Client: The target is a DUF488 family protein from Bacillaceae: MQFLTIGVYGFTEVEFFEALVKNQVDLFIDIRQRRGVRGKKYSFVNSKYLQNKLKELGIQYIHKKELAPTNEIREAQKKADELNRVSKSQRMQLGTVFRDKYILTILDNFELEQLTEKLETQYENAVLFCVESTPKACHRGIIAEKLTQLGYSTRHIIK

The starting minibinder is: MSRELEKVAEMLLRRLRRSTPKEFDELLDERIDQLADFDEDAFEEIDVLVSEAKELAAKGGEEAEKARALMAAAERVLQRALEAQRRRRHHQ

Modelled complex:
Amino acid sequence: MQFLTIGVYGFTEVEFFEALVKNQVDLFIDIRQRRGVRGKKYSFVNSKYLQNKLKELGIQYIHKKELAPTNEIREAQKKADELNRVSKSQRMQLGTVFRDKYILTILDNFELEQLTEKLETQYENAVLFCVESTPKACHRGIIAEKLTQLGYSTRHIIK
Amino acid sequence: MSRELEKVAEMLLRRLRRSTPKEFDELLDERIDQLADFDEDAFEEIDVLVSEAKELAAKGGEEAEKARALMAAAERVLQRALEAQRRRRHHQ
Repeated sequence: MQFLTIGVYGFTEVEFFEALVKNQVDLFIDIRQRRGVRGKKYSFVNSKYLQNKLKELGIQYIHKKELAPTNEIREAQKKADELNRVSKSQRMQLGTVFRDKYILTILDNFELEQLTEKLETQYENAVLFCVESTPKACHRGIIAEKLTQLGYSTRHIIK
Repeated sequence: MSRELEKVAEMLLRRLRRSTPKEFDELLDERIDQLADFDEDAFEEIDVLVSEAKELAAKGGEEAEKARALMAAAERVLQRALEAQRRRRHHQ
């Protein structure tokens, strides 16, 4: 079983869904706390539309809110962004405070191996999704590092 | 919990009826978490309608009537979400 990561910023709708099909994704794992994006430009990853599109493509969808950062963890990164004078969309990587808090309070308390053992009997190519343009700017990158440490193949889908 | 979010949704409905697309879009920036927690599907649908209305209203002219129609559609979405929530609370 292989794990992939994907973001949405920088993709058109066609490019985003073609990337999933081209990589033979059979499971889409939404790791967002909030499953909607403001405005029309990226609304194709809003939860209702996204799930209908994935169903049309034969891709299974699950939402793992338990893997999403808490509001407290996100606020720590928002403060770091303000100090560095970058926006969320301009951020190239997460700060060490966010990273340490996410690992300690979310990832280490999540039974990731139990989930992956269940998934590998059913799926070949699962993608971890959050909106940020790079995996280093998103908790999906941290999860992918852990999956690699557990012995899984991991790869980032980049535009 | 649910009554507080319902009150925010009621306030948003009143503001939606009196706001330009741009004004309501700015209010959504402040209230995104509360509206999404109230009704995620309604939030997503309203946001798209208001975003389209904002673009059309910025063009002016004949497009302003289309923008008003989209805002009316957003109003109906929020009104239906409120009615559904009131029915659920009544049956508890």

Consultant: All structures and binding effects here are predictions from modelled interfaces, not measurements.

Client: What does F43I do? The binder's F43, on helix 3, rests against target R38.

Consultant: Predicted affinity is higher, so this mutant becomes the incumbent. I43 has no lasting contact with the target. Binder D37 gains a salt bridge to target K65, while binder E44 lets go of target S47 and K48. The binder may settle differently, but these contacts don't clearly explain the gain.

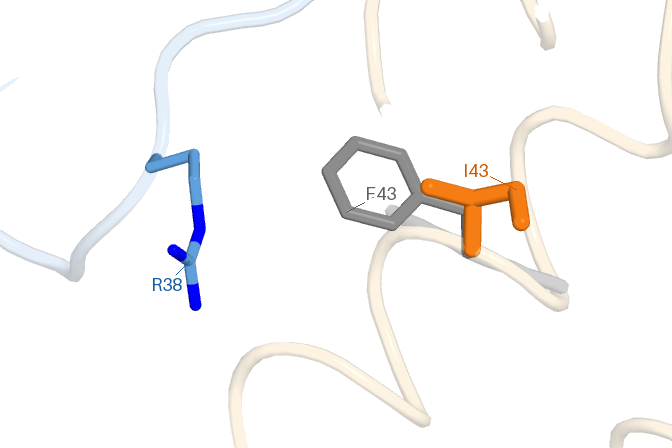
F43I beside target R38, with the old side chain gray, the new one orange and target residues blue. Throughout, dashed lines are the polar contacts of just the one model drawn; the discussion ignores those that don't recur across predictions.

Client: Next is L28I+I32D+D37E, on helix 2. L28 grazes target R38, I32 lies against target R34 and R38, and D37 pairs with target K65.

Consultant: Predicted affinity is far lower, and no reliable binding arrangement emerges. Aspartate may be too short to replace isoleucine's packing against the arginines, though any of the replacements could be responsible.

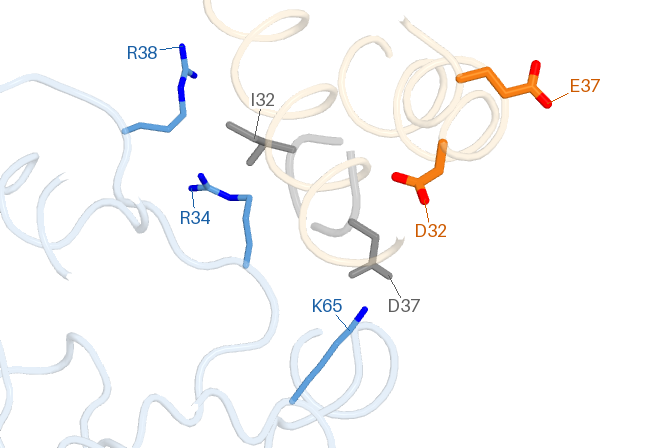
I32D and D37E overlaid on the incumbent's pose, with target R34, R38 and K65.

Client: And R31L+D37E+E44D? R31 has no regular partner on the target, D37 has its bridge to target K65, and E44, on helix 3, touches target N46.

Consultant: This mutant has far higher predicted affinity, and all three replacements carry forward. D44 keeps the contact with target N46 and adds a salt bridge to target R34, while binder V48 now meets target K40. Neither L31 nor E37 engages the target steadily. The shorter acid at 44 is the likeliest contributor, perhaps placing its charge better, but this mutant doesn't isolate it.

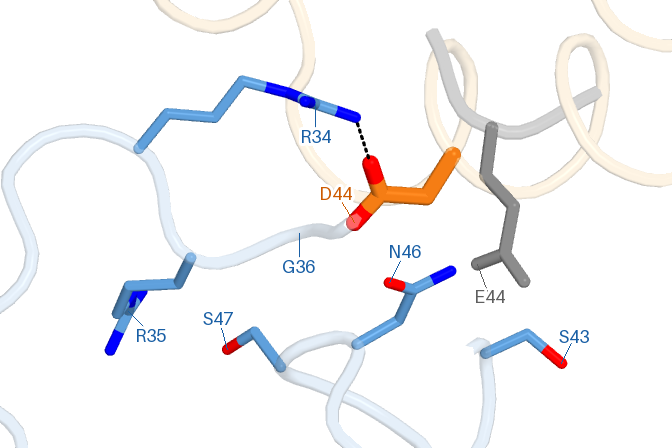
E44D among target residues including R34, N46 and S47.

Client: What about S51D alone? S51, further along helix 3, sits against target G39.

Consultant: It lowers predicted affinity, so the incumbent stands. D51 still touches target G39 and adds a hydrogen bond to the backbone of target K40. Stripping water from a carboxylate may cost more than that bond returns in this setting.

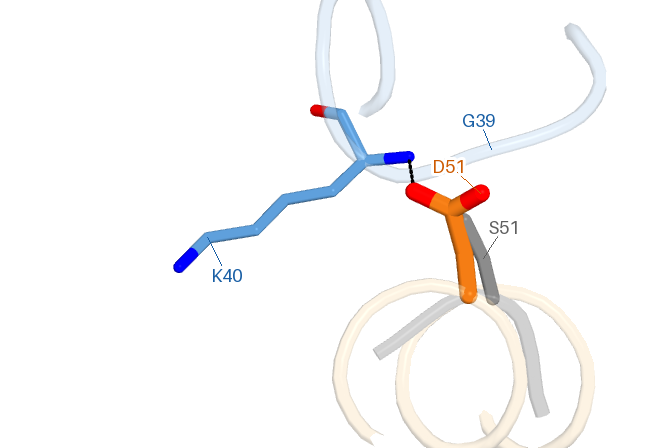
S51D beside target G39 and K40.

Client: How does D47Y fare? D47, on helix 3, lies against target R38, forms a salt bridge with it and hydrogen-bonds to the backbone of target G39.

Consultant: Predicted affinity is much lower, and the binder can't be placed with confidence. A small carboxylate can both pair with arginine and accept a backbone hydrogen bond. Bulky, neutral tyrosine probably can't do both jobs, so D47 stays.

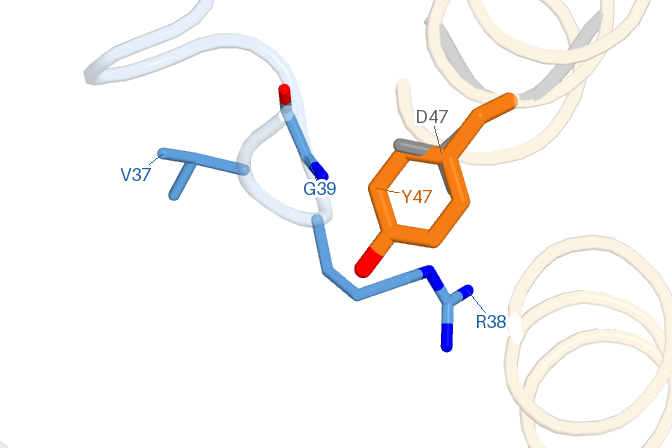
D47Y overlaid on the incumbent's pose, with target V37, R38 and G39.

Client: Take D33E+D44S+D47H. D33 brushes target R34, D44 contacts target R34 and N46, and D47 holds target R38 and G39.

Consultant: The result is far lower predicted affinity, with no dependable pose. Two acids that pair with target arginines disappear together, a plausible cause, though their shares can't be separated.

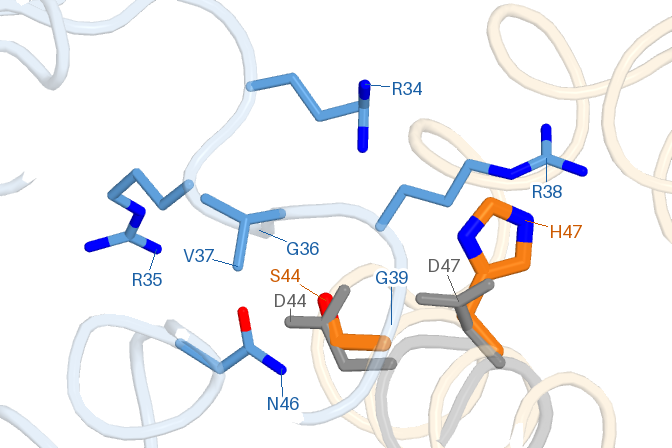
D44S and D47H with target R34 through G39 and N46.

Client: What happens with D25H+D33I+S51L? D25, on helix 2, holds target R38 through a salt bridge and a backbone hydrogen bond. D33 just reaches target R34, and S51 touches target G39.

Consultant: Predicted affinity falls far below the incumbent's. H25 hydrogen-bonds to target R38 but forms no salt bridge, while I33 and L51 keep roughly their predecessors' contacts. That suggests the missing charge at 25 matters, without clearing the other replacements.

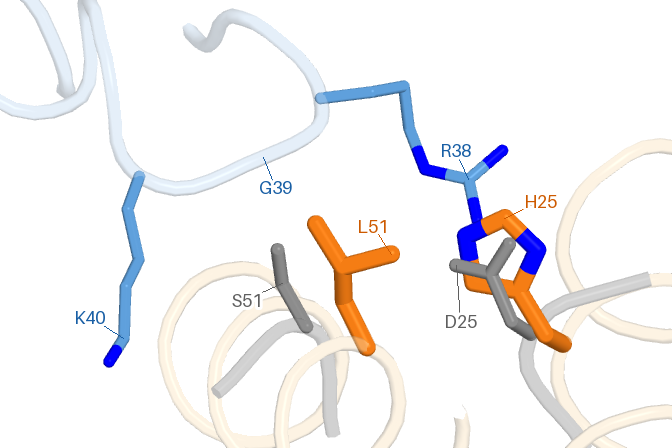
S51L and D25H with target R38, G39 and K40.

Client: And L28A+I32Q+E40W? L28 skims target R38, I32 leans on target R34 and R38, and E40, on helix 3, lies along target R35 in a salt bridge.

Consultant: Here predicted affinity is far lower, and the binder's placement is uncertain. Tryptophan removes the charge facing target R35 and adds bulk, which may be the trouble, although altered packing at 28 and 32 could contribute.

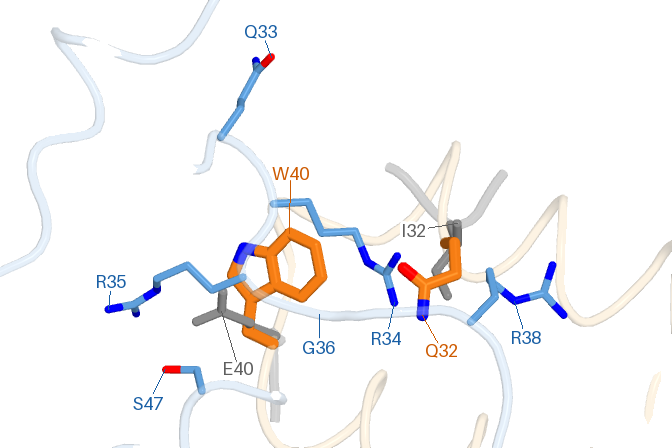
E40W and I32Q overlaid on the incumbent's pose, near target R34, R35 and R38.

Client: What of A36D+D44Y+E52D? A36, on helix 2, touches target R34. D44 pairs with that arginine and meets target N46, while E52, on helix 3, lies against target K40 and bridges to it.

Consultant: They give much lower predicted affinity and no convincing complex. Tyrosine can't replace the salt bridge at 44, the acid at 52 loses reach, and position 36 may lack room for aspartate. Each is only a possible cause.

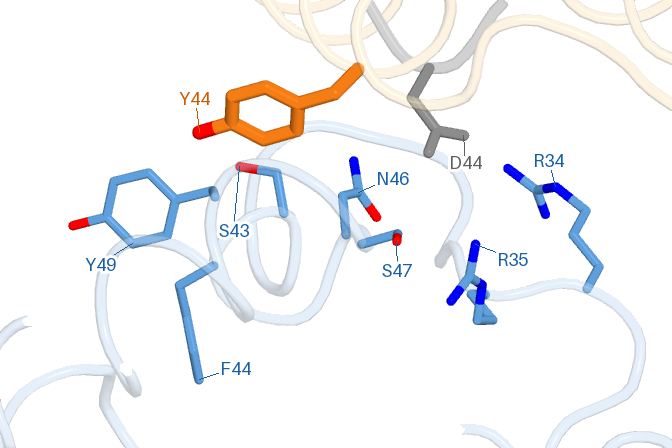
D44Y overlaid on the incumbent's pose, near target R34, R35 and N46.

Client: Now consider I32E+I43Y+S51D. I32 rests on target R34 and R38, I43 has no consistent target contact, and S51 meets target G39.

Consultant: Predicted affinity is higher, making this mutant the incumbent. E32 bridges to target R34 while still lying against target R38. Y43 contacts both arginines and hydrogen-bonds to the latter. D51 touches target G39 and bonds to the backbone of target K40, and binder E40 gains a bridge to target R34.

Glutamate seems long enough to offer both packing and charge, and tyrosine has a hydroxyl that the original phenylalanine lacks. Since S51D alone lowers predicted affinity, the gain probably comes from one or both of the others, or from the combination.

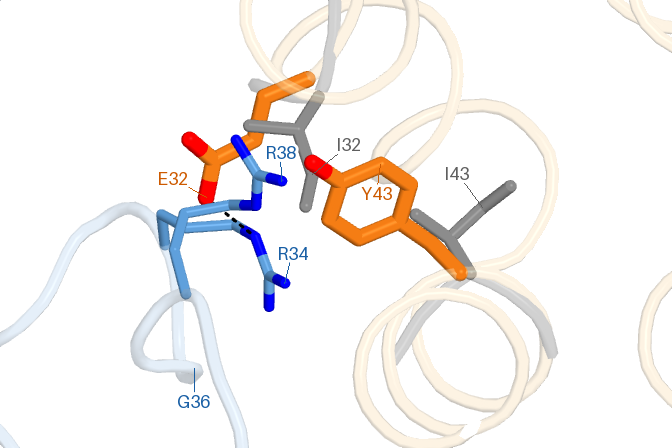
I32E and I43Y with target R34, G36 and R38.

Client: What does V48A do? V48, on helix 3, makes only glancing contact with target G39, K40, S43 and N46.

Consultant: Predicted affinity comes out lower, so valine stays. A48 has no persistent target contact. Binder D51 also loses its hold on target G39 and K40, and binder E52 loses its bridge to that lysine. Valine may help seat this end of the helix against the target loop.

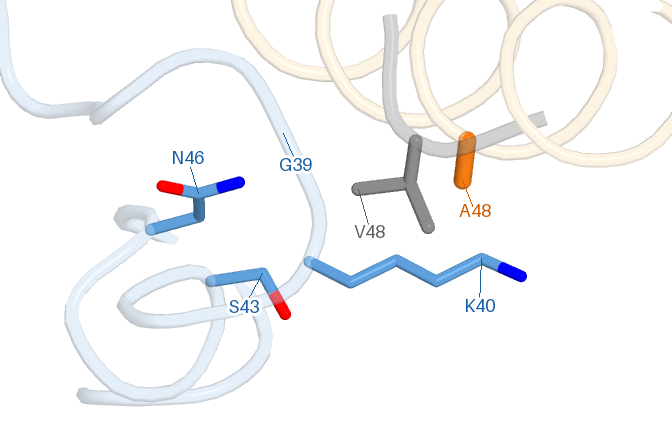
V48A with target G39, K40, S43 and N46.

Client: And D44E, restoring the starting residue? D44 bridges to target R34 and touches target N46.

Consultant: That one extra methylene makes predicted affinity far lower. E44 contacts target N46 and S47, bonding to the latter's backbone, but misses target R34. Binder D33 picks up a bridge to that arginine, while binder E40 loses its own, along with its bond to the backbone of target R35. Binder D41 also leaves target K48. With charge unchanged, the likely issue is length, which supports a role for E44D in the earlier gain.

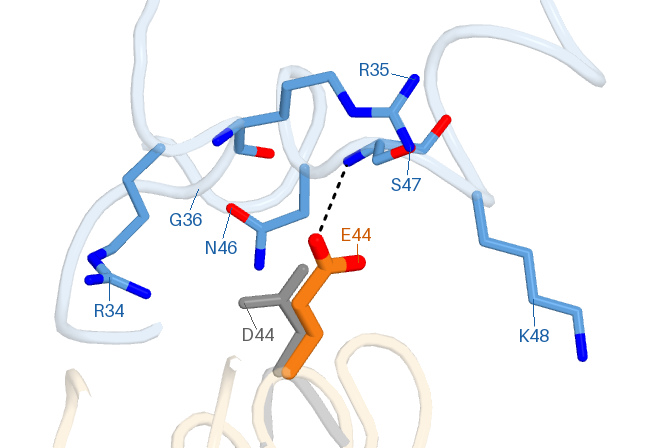
D44E near target R34, R35, N46, S47 and K48.

Client: How about E32A+A36N+D44G? E32 and D44 both bridge to target R34, and touch target R38 and N46 respectively. A36 sits against target R34.

Consultant: Much lower predicted affinity follows. A32 and G44 hardly reach the target, while N36 still touches target R34. Binder E40 and Y43 lose that arginine too, and E40 loses its bond to the backbone of target R35. New bridges from binder D33 and E55, to target R34 and K40 respectively, apparently don't compensate. Glycine may also loosen helix 3.

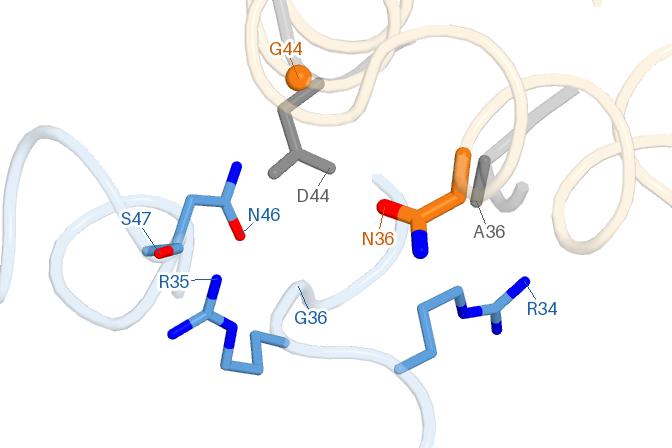
D44G and A36N near target R34, R35 and N46.

Client: What comes of L28W+D33W+D51Q? L28 grazes target R38, D33 now has no stable target contact, and D51 touches target G39 and bonds to the backbone of target K40.

Consultant: The mutant's predicted affinity is lower. W33 lies against target Q33, R34 and R74, whereas W28 remains marginal. Q51 keeps target G39 but drops the hydrogen bond. Binder D25 loses its backbone bond with target R38, and binder E40 and Y43 lose target R34. The added bulk may disturb interactions worth more than the new packing.

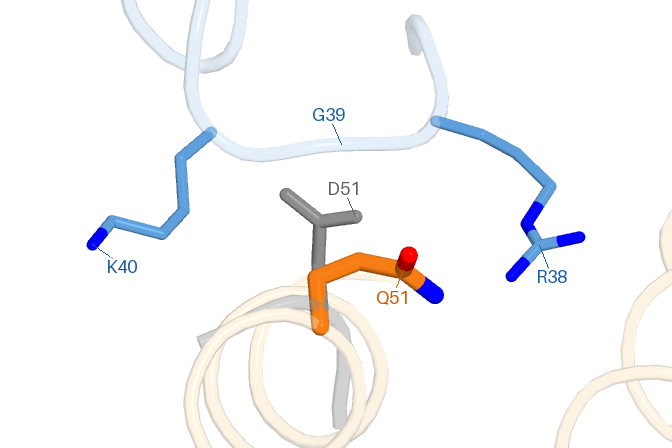
D51Q with target R38, G39 and K40.

Client: And E32H+D51E+E52L? E32 engages target R34 and R38, D51 meets target G39 and K40, and E52 pairs with that lysine.

Consultant: Predicted affinity is far lower, with no well-defined pose. Removing two acids that face basic target residues is a reasonable explanation, though the longer side chain at 51 could also matter.

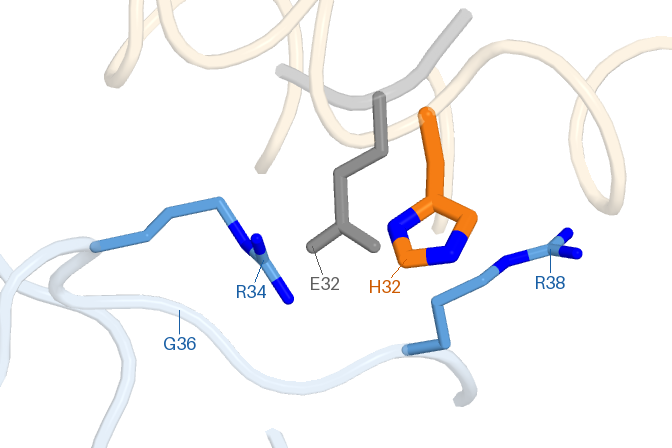
E32H with target R34, G36 and R38.

Client: What about L28I+A36L+E52K? L28 lightly touches target R38, A36 rests against target R34, and E52 bridges to target K40.

Consultant: This leaves predicted affinity much lower and the binding arrangement unresolved. Lysine at 52 may repel target K40, and leucine at 36 may crowd target R34, but neither effect is isolated.

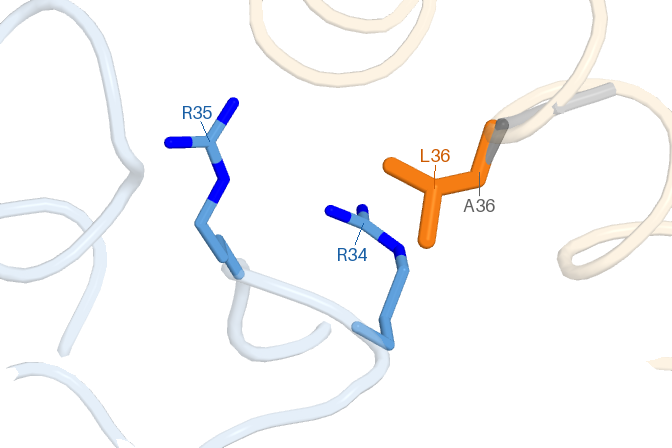
A36L overlaid on the incumbent's pose, with target R34 and R35.

Client: Which design is best overall?

Consultant: The incumbent, carrying R31L+I32E+D37E+F43Y+E44D+S51D relative to the start. Its predicted affinity is far higher than the starting design's, and its interface is modelled with confidence. Its sequence is: MSRELEKVAEMLLRRLRRSTPKEFDELLDELEDQLAEFDEDAYDEIDVLVDEAKELAAKGGEEAEKARALMAAAERVLQRALEAQRRRRHHQ

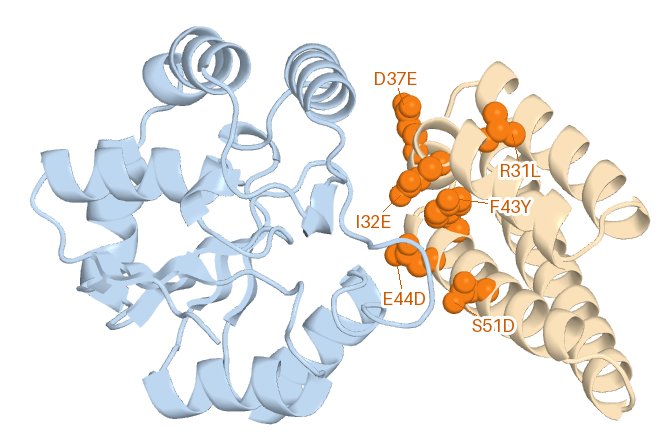
The whole final complex, with the target pale blue, the binder pale orange and side chains that differ from the start as orange spheres.

Client: What does this target want from a binder?

Consultant: The predictions favor an acidic face on helices 2 and 3, fitted to the target's basic loop from R34 to K40. Binder D25, D29 and D47 surround target R38, while binder E32, E40 and D44 pair with target R34. Binder E40 also holds target R35, and binder E52 pairs with target K40. The clearest evidence is for aspartate at 47 and at 44, where even glutamate is heavily disfavored.

Among those acids, the favored binder has tyrosine at 43 spanning target R34 and R38, a small alanine at 36, and valine rather than alanine at 48. Support for E32, Y43 and A36 comes only from combined replacements, and L31, E37 and D51 have no demonstrated benefit of their own.

The predictions argue against removing or reversing the paired charges, putting bulky side chains in their place, or assuming that an extra contact means higher affinity. Each acid appears to need a position and length that let it reach its partner without displacing its neighbors.